# Reviewing a minibinder for a Thermosulfurimonas nucleotidyltransferase domain protein

This site asks a binder to handle charged and greasy surfaces side by side. The target, a nucleotidyltransferase domain-containing protein from Thermosulfurimonas, presents a helix that runs from arginines to acidic residues, next to loops with exposed hydrophobic side chains. Covering the charges means replacing the water that surrounds them. Every structure and binding outcome here is a computational prediction, not a measurement.

Target sequence: MRTWCALRKSRKDCKNLALSPKLEERLKRITEHLAARLNPRAIYLFGSLSRGKRARSGFDIDLLVVGGRKLSHREKRILREEVDEVAGIYPVDLLFESEVAPEFAERVKSEGVPLYDAQG

Starting binder: MSEEEREAYIYVYQLFNAIRNANRKIRELRRILRQEEAQEENTEEIREYIEIIKRSIRRLERRKREFERELEKYPDITEEEAEEFVEYNA

Predicted starting complex, target first:
């Protein structure tokens, strides 16, 4: 498992996200859970947290999963509940690349923060 | 306002939001549960899924009660006050 800090080429990127210790710990646990369950190619953080903003709902964890094991809709529902439990009070919006428009996925890959990359 | 006081308002906001989200999820899971239980065929896969949904509802109900207990630590902060704080200071 590669943490989002370990996947970045510069340690300043980790500090630039300015995550609280509690939020950072939850994000690591979620990333590890997803990596173990899905064996994905990559996981990206997007949305307000990826840009360092603390807007009104700026505690939402928005994730895009790229590649990995295909899940049925029932399996995805189960996984979302597991992730929510790990996340505690932090809401999680978990998206899969196959479920979103290609141009949205490409924008997340280019502008988001890689939390996990199997090629590392 | 102190940083500790600011953090309390944000935390109370997060607790109320988490309770609201738990209620929404419980409603959705109960709807899905009714749909799965109404199926005439009762395969092993469907039975296992039903049990997973029931466990998920119970976990959400427990988490909601935990959030409610956490809120009791902040009796002087109302939901409206926490929402206003986050809107003006987030």
């Amino acid at each position: 498992m590669r943490t989002w800090c370990a996947l970045r080429k510069s340690r300043k990127d980790c500090k630039n996200l300015a995550l609280s210790p509690k939020l950072e710990e939850r994000l690591k646990r979620i990333t590890e859970h997803l990596a173990a369950r899905l064996n994905p190619r990559a996981i990206y953080l997007f949305g307000s947290l990826s840009r360092g903003k603390r807007a009104r709902s700026g505690f939402d964890i928005d994730l895009l999963v790229v590649g990995g094991r295909k899940l049925s809709h029932r399996e995805k529902r189960i996984l979302r509940e597991e992730v929510d439990e790990v996340a505690g009070i932090y809401p999680v919006d978990l998206l899969f690349e196959s479920e979103v428009a290609p141009e949205f996925a490409e924008r997340v890959k280019s502008e988001g923060v890689p939390l996990y990359d199997a090629q590392g | 306002m102190s940083e500790e006081e600011r953090e309390a308002y944000i935390y109370v906001y997060q607790l109320f939001n988490a309770i609201r989200n738990a209620n929404r999820k419980i409603r959705e899971l109960r709807r899905i549960l009714r749909q799965e239980e109404a199926q005439e065929e009762n395969t092993e896969e469907i039975r296992e899924y039903i049990e997973i949904i029931k466990r998920s509802i119970r976990r959400l109900e427990r988490r909601k009660r935990e959030f409610e207990r956490e809120l009791e630590k902040y009796p002087d902060i109302t939901e409206e006050e926490a929402e206003e704080f986050v809107e003006y200071n987030a």

The binder has 90 residues and three helices. Its Ile10, Tyr11, Gln14 and Phe67 gather around target Phe59 and Ile89. Along the target helix, binder Ile32, Tyr49 and Ile52 supply packing, while Lys25, Glu36 and Arg59 form salt bridges. Each variant is built on and compared with the incumbent, the best design so far.

## Y13E + Q39E + A90L

All three binder residues make only glancing contacts: Tyr13 with target Arg56, Gln39 with Arg74, and Ala90 with Arg54 through Arg56. The variant scores far below the starting design. It cannot be placed reliably on the target, and no single mutation can be blamed.

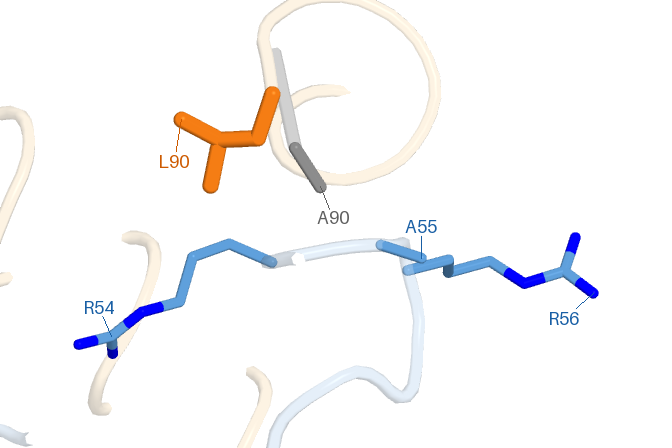
A90L laid onto the earlier pose near target Arg54, Ala55 and Arg56, with the old side chain gray, the new one orange and target residues blue. Here and below, any dashes link polar atoms that lie close in one sampled model; the description keeps to bonds found in a majority of the models.

## I32S

Ile32, in the binder's first helix, rests against target Arg77. Serine is predicted to destabilize the complex severely, leaving no dependable binding geometry. Arginine has a hydrocarbon stem beneath its charge, and a small polar residue probably cannot cover it as isoleucine does.

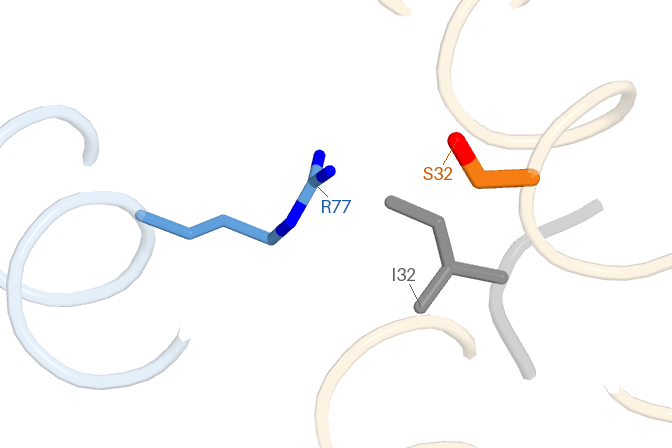
I32S beside target Arg77.

## A18I + E45M + L60V

Binder Ala18, Glu45 and Leu60 lightly brush target Ile89, Arg74 and Glu81, respectively. Predicted affinity is much lower with these replacements, and no convincing complex emerges. Crowding at position 18 or two additional beta-branched residues in helices could be responsible, but the effects are not separated.

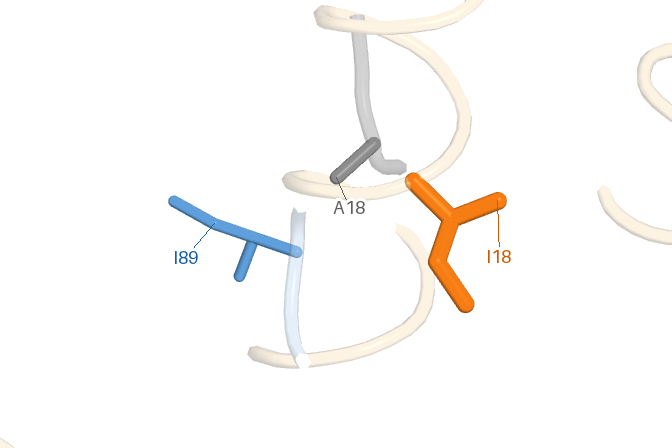
A18I beside target Ile89.

## Y49W

Tyr49, in the binder's second helix, lies against target Arg74 and Ile78 and hydrogen bonds to Arg77. Tryptophan scores far below the incumbent, with the binder's placement uncertain. The larger ring lacks the hydroxyl and may fit poorly, so aromatic character alone seems insufficient.

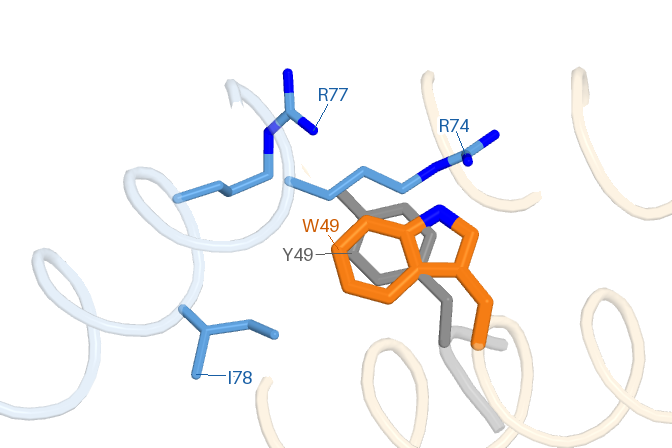
Y49W laid onto the earlier pose, with target Arg74, Arg77 and Ile78.

## I46T

Binder Ile46, also in the second helix, just grazes target Arg74. Threonine is predicted to stabilize the complex, and this variant becomes the incumbent. Thr46 hydrogen bonds to Arg74, which suggests that a small polar side chain suits this charged neighbor better than a loosely engaged hydrocarbon.

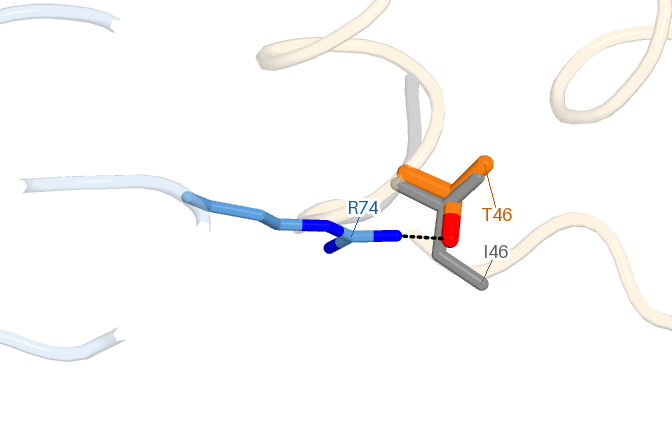
I46T beside target Arg74.

## Y49H + R59Y + R63Y

In the incumbent, binder Tyr49 retains its contacts and Arg59 only skims target Glu85. Binder Arg63 leans on Glu85 and hydrogen bonds to the Asp84 backbone. The combination has far lower predicted affinity and yields no trustworthy pose. Shrinking the ring at 49 and removing two positive charges near an acidic patch are both plausible causes.

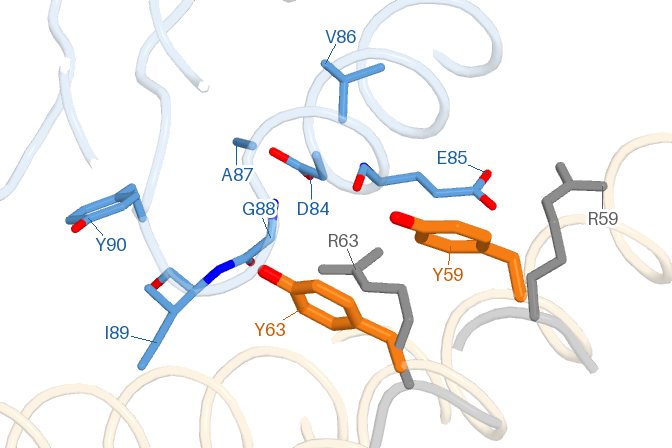
R59Y + R63Y laid onto the earlier pose, with target Asp84 through Tyr90.

## I32L + E36D + L60H

Binder Ile32 covers target Arg77, Glu36 forms a salt bridge with Arg74, and Leu60 scarcely reaches Glu81. This variant scores below the incumbent. Leu32 preserves the packing, His60 hydrogen bonds to Glu81, and binder Arg59 gains a bond to that residue's backbone. The shorter Asp36 loses the salt bridge, which may outweigh those gains, although it is not tested alone.

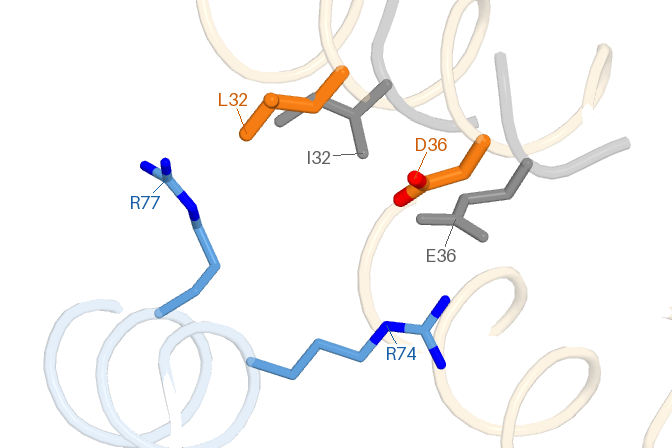
I32L + E36D with target Arg74 and Arg77.

## N21Y

Asn21, in the binder's first helix, makes marginal contact with target Pro91. Predicted affinity is much higher with tyrosine, which is carried forward. Tyr21 packs against target Asp84 and Pro91 and hydrogen bonds to Asp84 and the Val92 backbone, apparently filling space that asparagine cannot span.

Elsewhere, binder Asn17 gains a hydrogen bond to target Asp60, while binder Lys25 and Leu29 engage Glu81 through a salt bridge and packing, respectively. Binder Tyr11 loses its packing against Ile89.

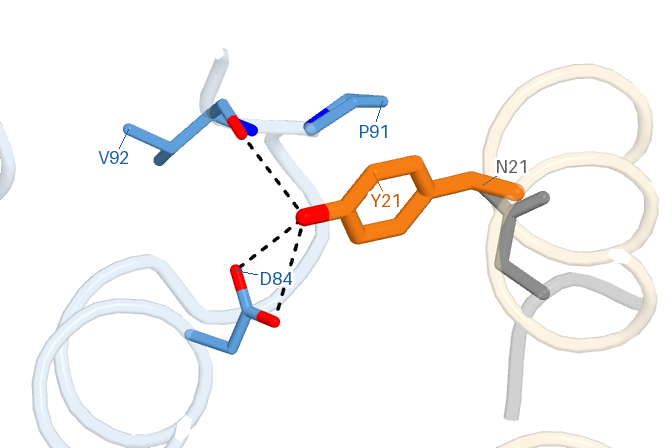
N21Y with target Asp84, Pro91 and Val92.

## A90V

The binder's terminal Ala90 now sits against target Arg54. Valine scores about level with the incumbent and is not kept. It makes only faint contact with target Ala55 and Phe59, so the added bulk seems to find little to bury.

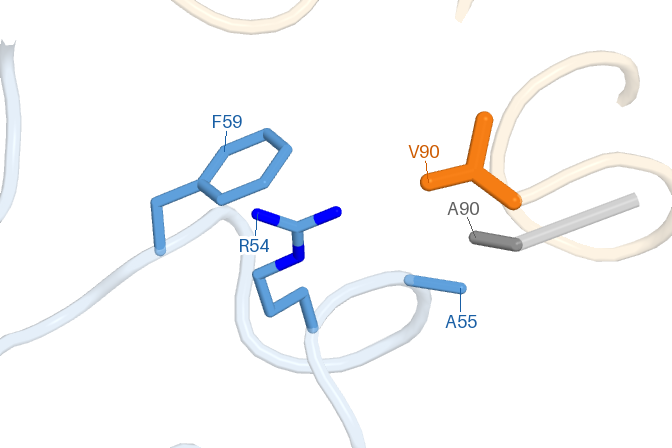
A90V with target Arg54, Ala55 and Phe59.

## L60Y + R63D + F67W

Along the binder's second helix, Leu60 grazes target Glu81 and Phe67 packs against Ile89. Binder Arg63 rests on Gly88 and hydrogen bonds to the backbones of Asp84, Glu85 and Gly88. Together the mutations are predicted to stabilize the complex, and all three enter the incumbent.

Tyr60 packs against and hydrogen bonds to both Glu81 and Asp84, while Trp67 spans Gly88 and Ile89. Asp63 has no persistent target contact. The aromatics plausibly more than repay the lost arginine contacts, but individual credit cannot be assigned.

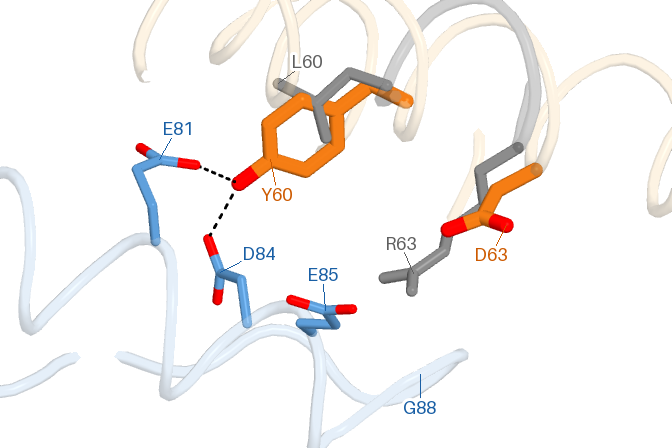
L60Y + R63D with target Glu81, Asp84, Glu85 and Gly88.

## S56G

Binder Ser56, in the second helix, lies against target Glu81. Glycine leaves predicted affinity essentially unchanged, so serine stays. Most of the contact disappears, suggesting that it contributes little.

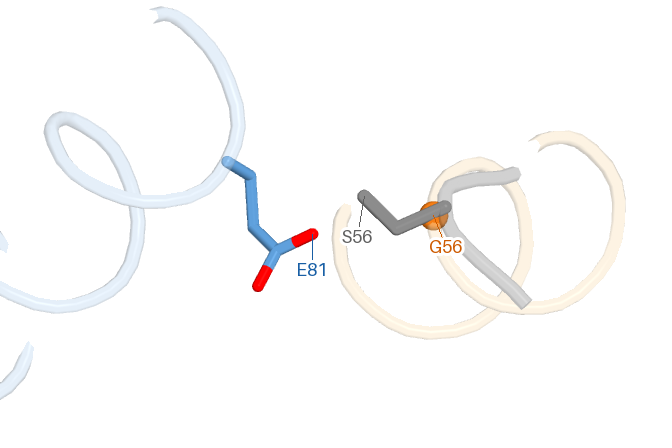
S56G beside target Glu81.

## E45D

Binder Glu45 now forms a salt bridge with target Arg74. Aspartate scores about the same and is not adopted. The shorter acid hardly reaches Arg74, a loss perhaps cushioned by the other binder residues around that arginine.

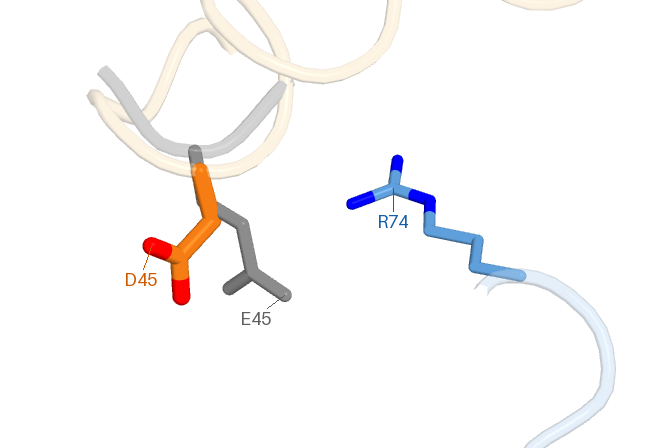
E45D beside target Arg74.

## L15H

Leu15, in the binder's first helix, brushes target Ile89. Histidine is predicted neither to stabilize nor to destabilize the complex, and leucine remains. His15 does pack against Ile89, but the added contact brings no evident benefit.

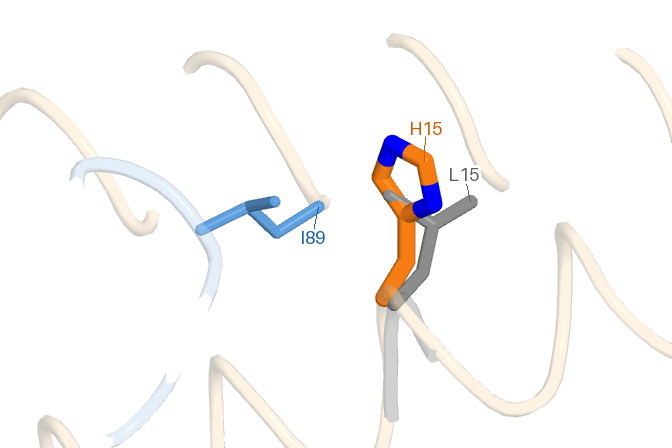
L15H beside target Ile89.

## E28Q

Binder Glu28, in the first helix, pairs its charge with target Arg77. The neutral amide scores on a par with the incumbent, which stands. Gln28 holds no steady target contact, so the salt bridge may be worth little more than the hydration it displaces.

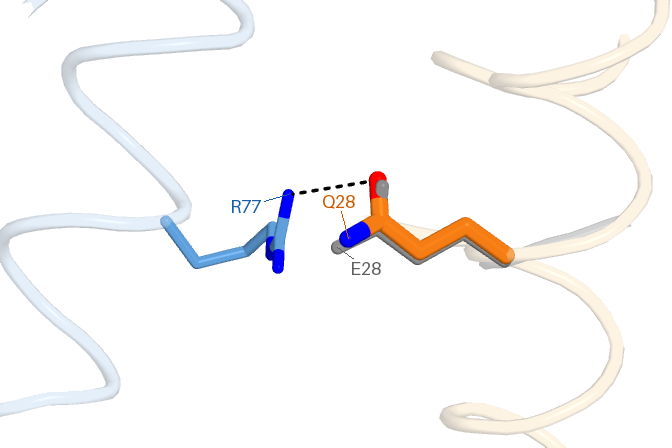
E28Q beside target Arg77.

## Y13F

Binder Tyr13 now rests on target Phe59. Removing its hydroxyl makes no appreciable difference to predicted affinity, and tyrosine is retained. Phe13 packs against target Arg56 instead, possibly an even exchange within the same loop.

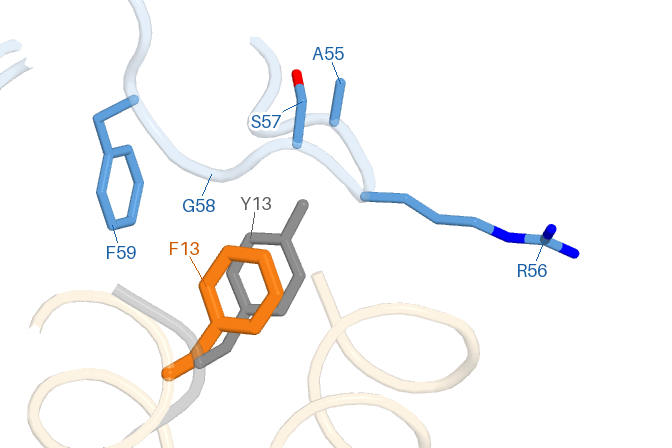
Y13F with target Ala55 through Phe59.

## Y13E

Here the same binder ring, lying against target Phe59, gives way to an acid. The variant scores level with the incumbent and is not carried forward. Glu13 forms a salt bridge with target Arg54 and a hydrogen bond to the Gly58 backbone, which may compensate for the lost packing. This hints that Y13E is not the main liability in Y13E + Q39E + A90L, though the background differs.

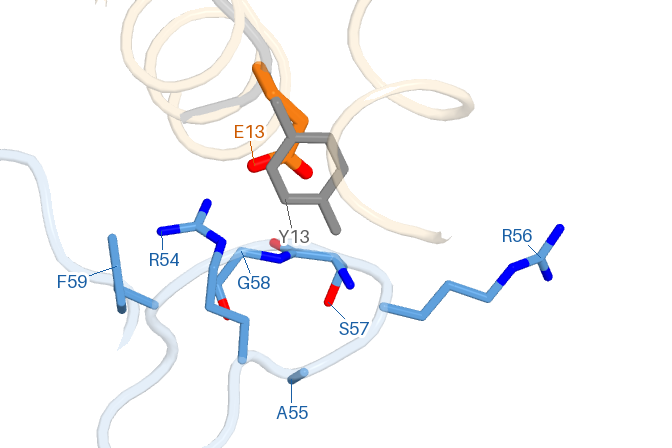
Y13E with target Arg54 through Phe59.

## Y21F

Binder Tyr21 packs against target Asp84 and Pro91 and hydrogen bonds to Asp84 and the Val92 backbone. With phenylalanine, predicted affinity holds steady, and the incumbent is unchanged. Phe21 keeps the packing without either hydrogen bond, so the benefit of N21Y probably comes mainly from the ring.

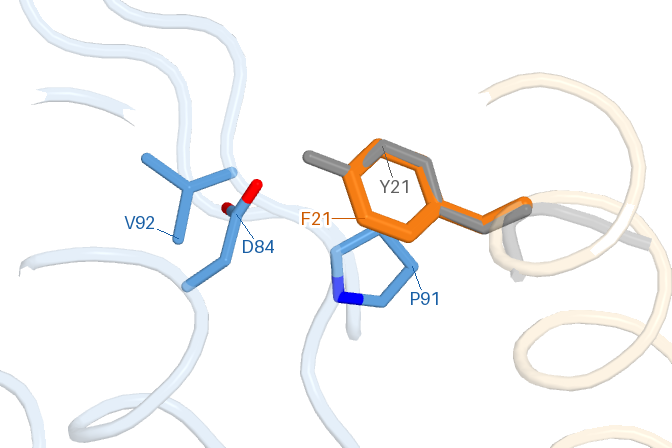
Y21F with target Asp84, Pro91 and Val92.

## Y13E + Y49E + S56N

Binder Tyr13 contacts target Phe59, Tyr49 engages Arg74, Arg77 and Ile78, and Ser56 meets Glu81. This set is predicted to destabilize the complex greatly and is discarded. The binder adopts a different pose: Glu13 pairs with target Arg74, Glu49 pairs with Lys22 and touches Ile89, and Asn56 bonds to the Ile89 backbone and lies against Pro91. Since Y13E alone is tolerated, losing Tyr49 is the leading suspect, although S56N may contribute.

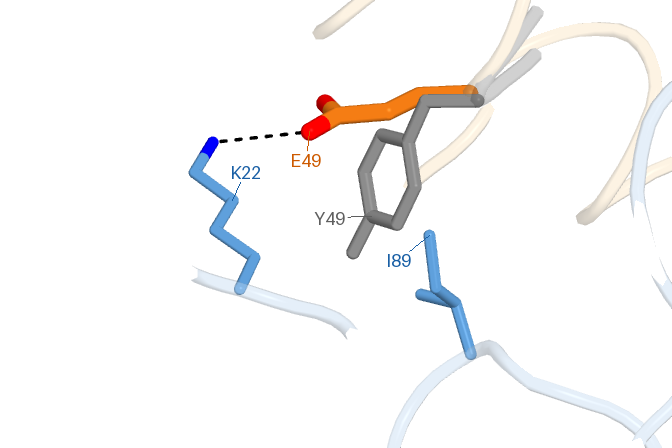
Y49E with target Lys22 and Ile89, the old binder laid onto the new pose.

## The resulting design and what the target favors

The best design carries N21Y + I46T + L60Y + R63D + F67W. It scores far above the starting binder, and its interface is predicted with confidence.

Final sequence: MSEEEREAYIYVYQLFNAIRYANRKIRELRRILRQEEAQEENTEETREYIEIIKRSIRRYERDKREWERELEKYPDITEEEAEEFVEYNA

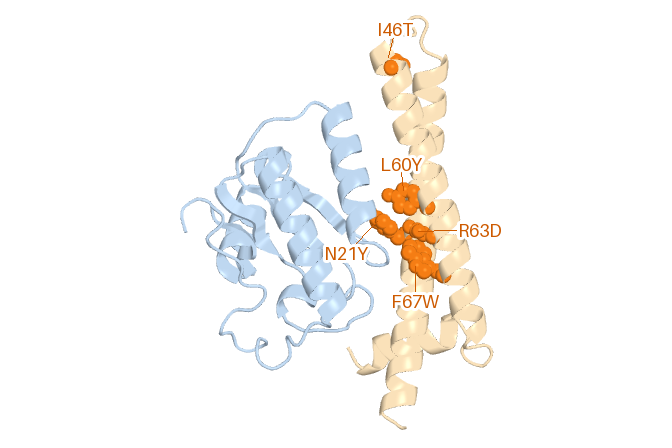
The whole final complex, with the target pale blue, the binder pale orange and side chains that differ from the start as orange spheres.

The predictions favor substantial packing even over the target's charged helix. At its basic end, they prefer a hydrophobic isoleucine at binder position 32 against Arg77, tyrosine at 49 across Arg74, Arg77 and Ile78, and a hydrogen-bonding threonine at 46. Glutamate's reach at 36 may also matter. Toward the acidic end, they favor tyrosine or phenylalanine at binder position 21 against Asp84 and Pro91. Binder Tyr60 and Trp67 extend coverage from Glu81 to Ile89, though they are supported only as a set with Asp63.

Binder positions 13, 15, 28, 45, 56 and 90 tolerate the single mutations tried, so a modelled salt bridge or extra contact need not change predicted affinity. The predictions argue against a small polar residue at 32 and against replacing Tyr49: every variant with either change scores far below its incumbent.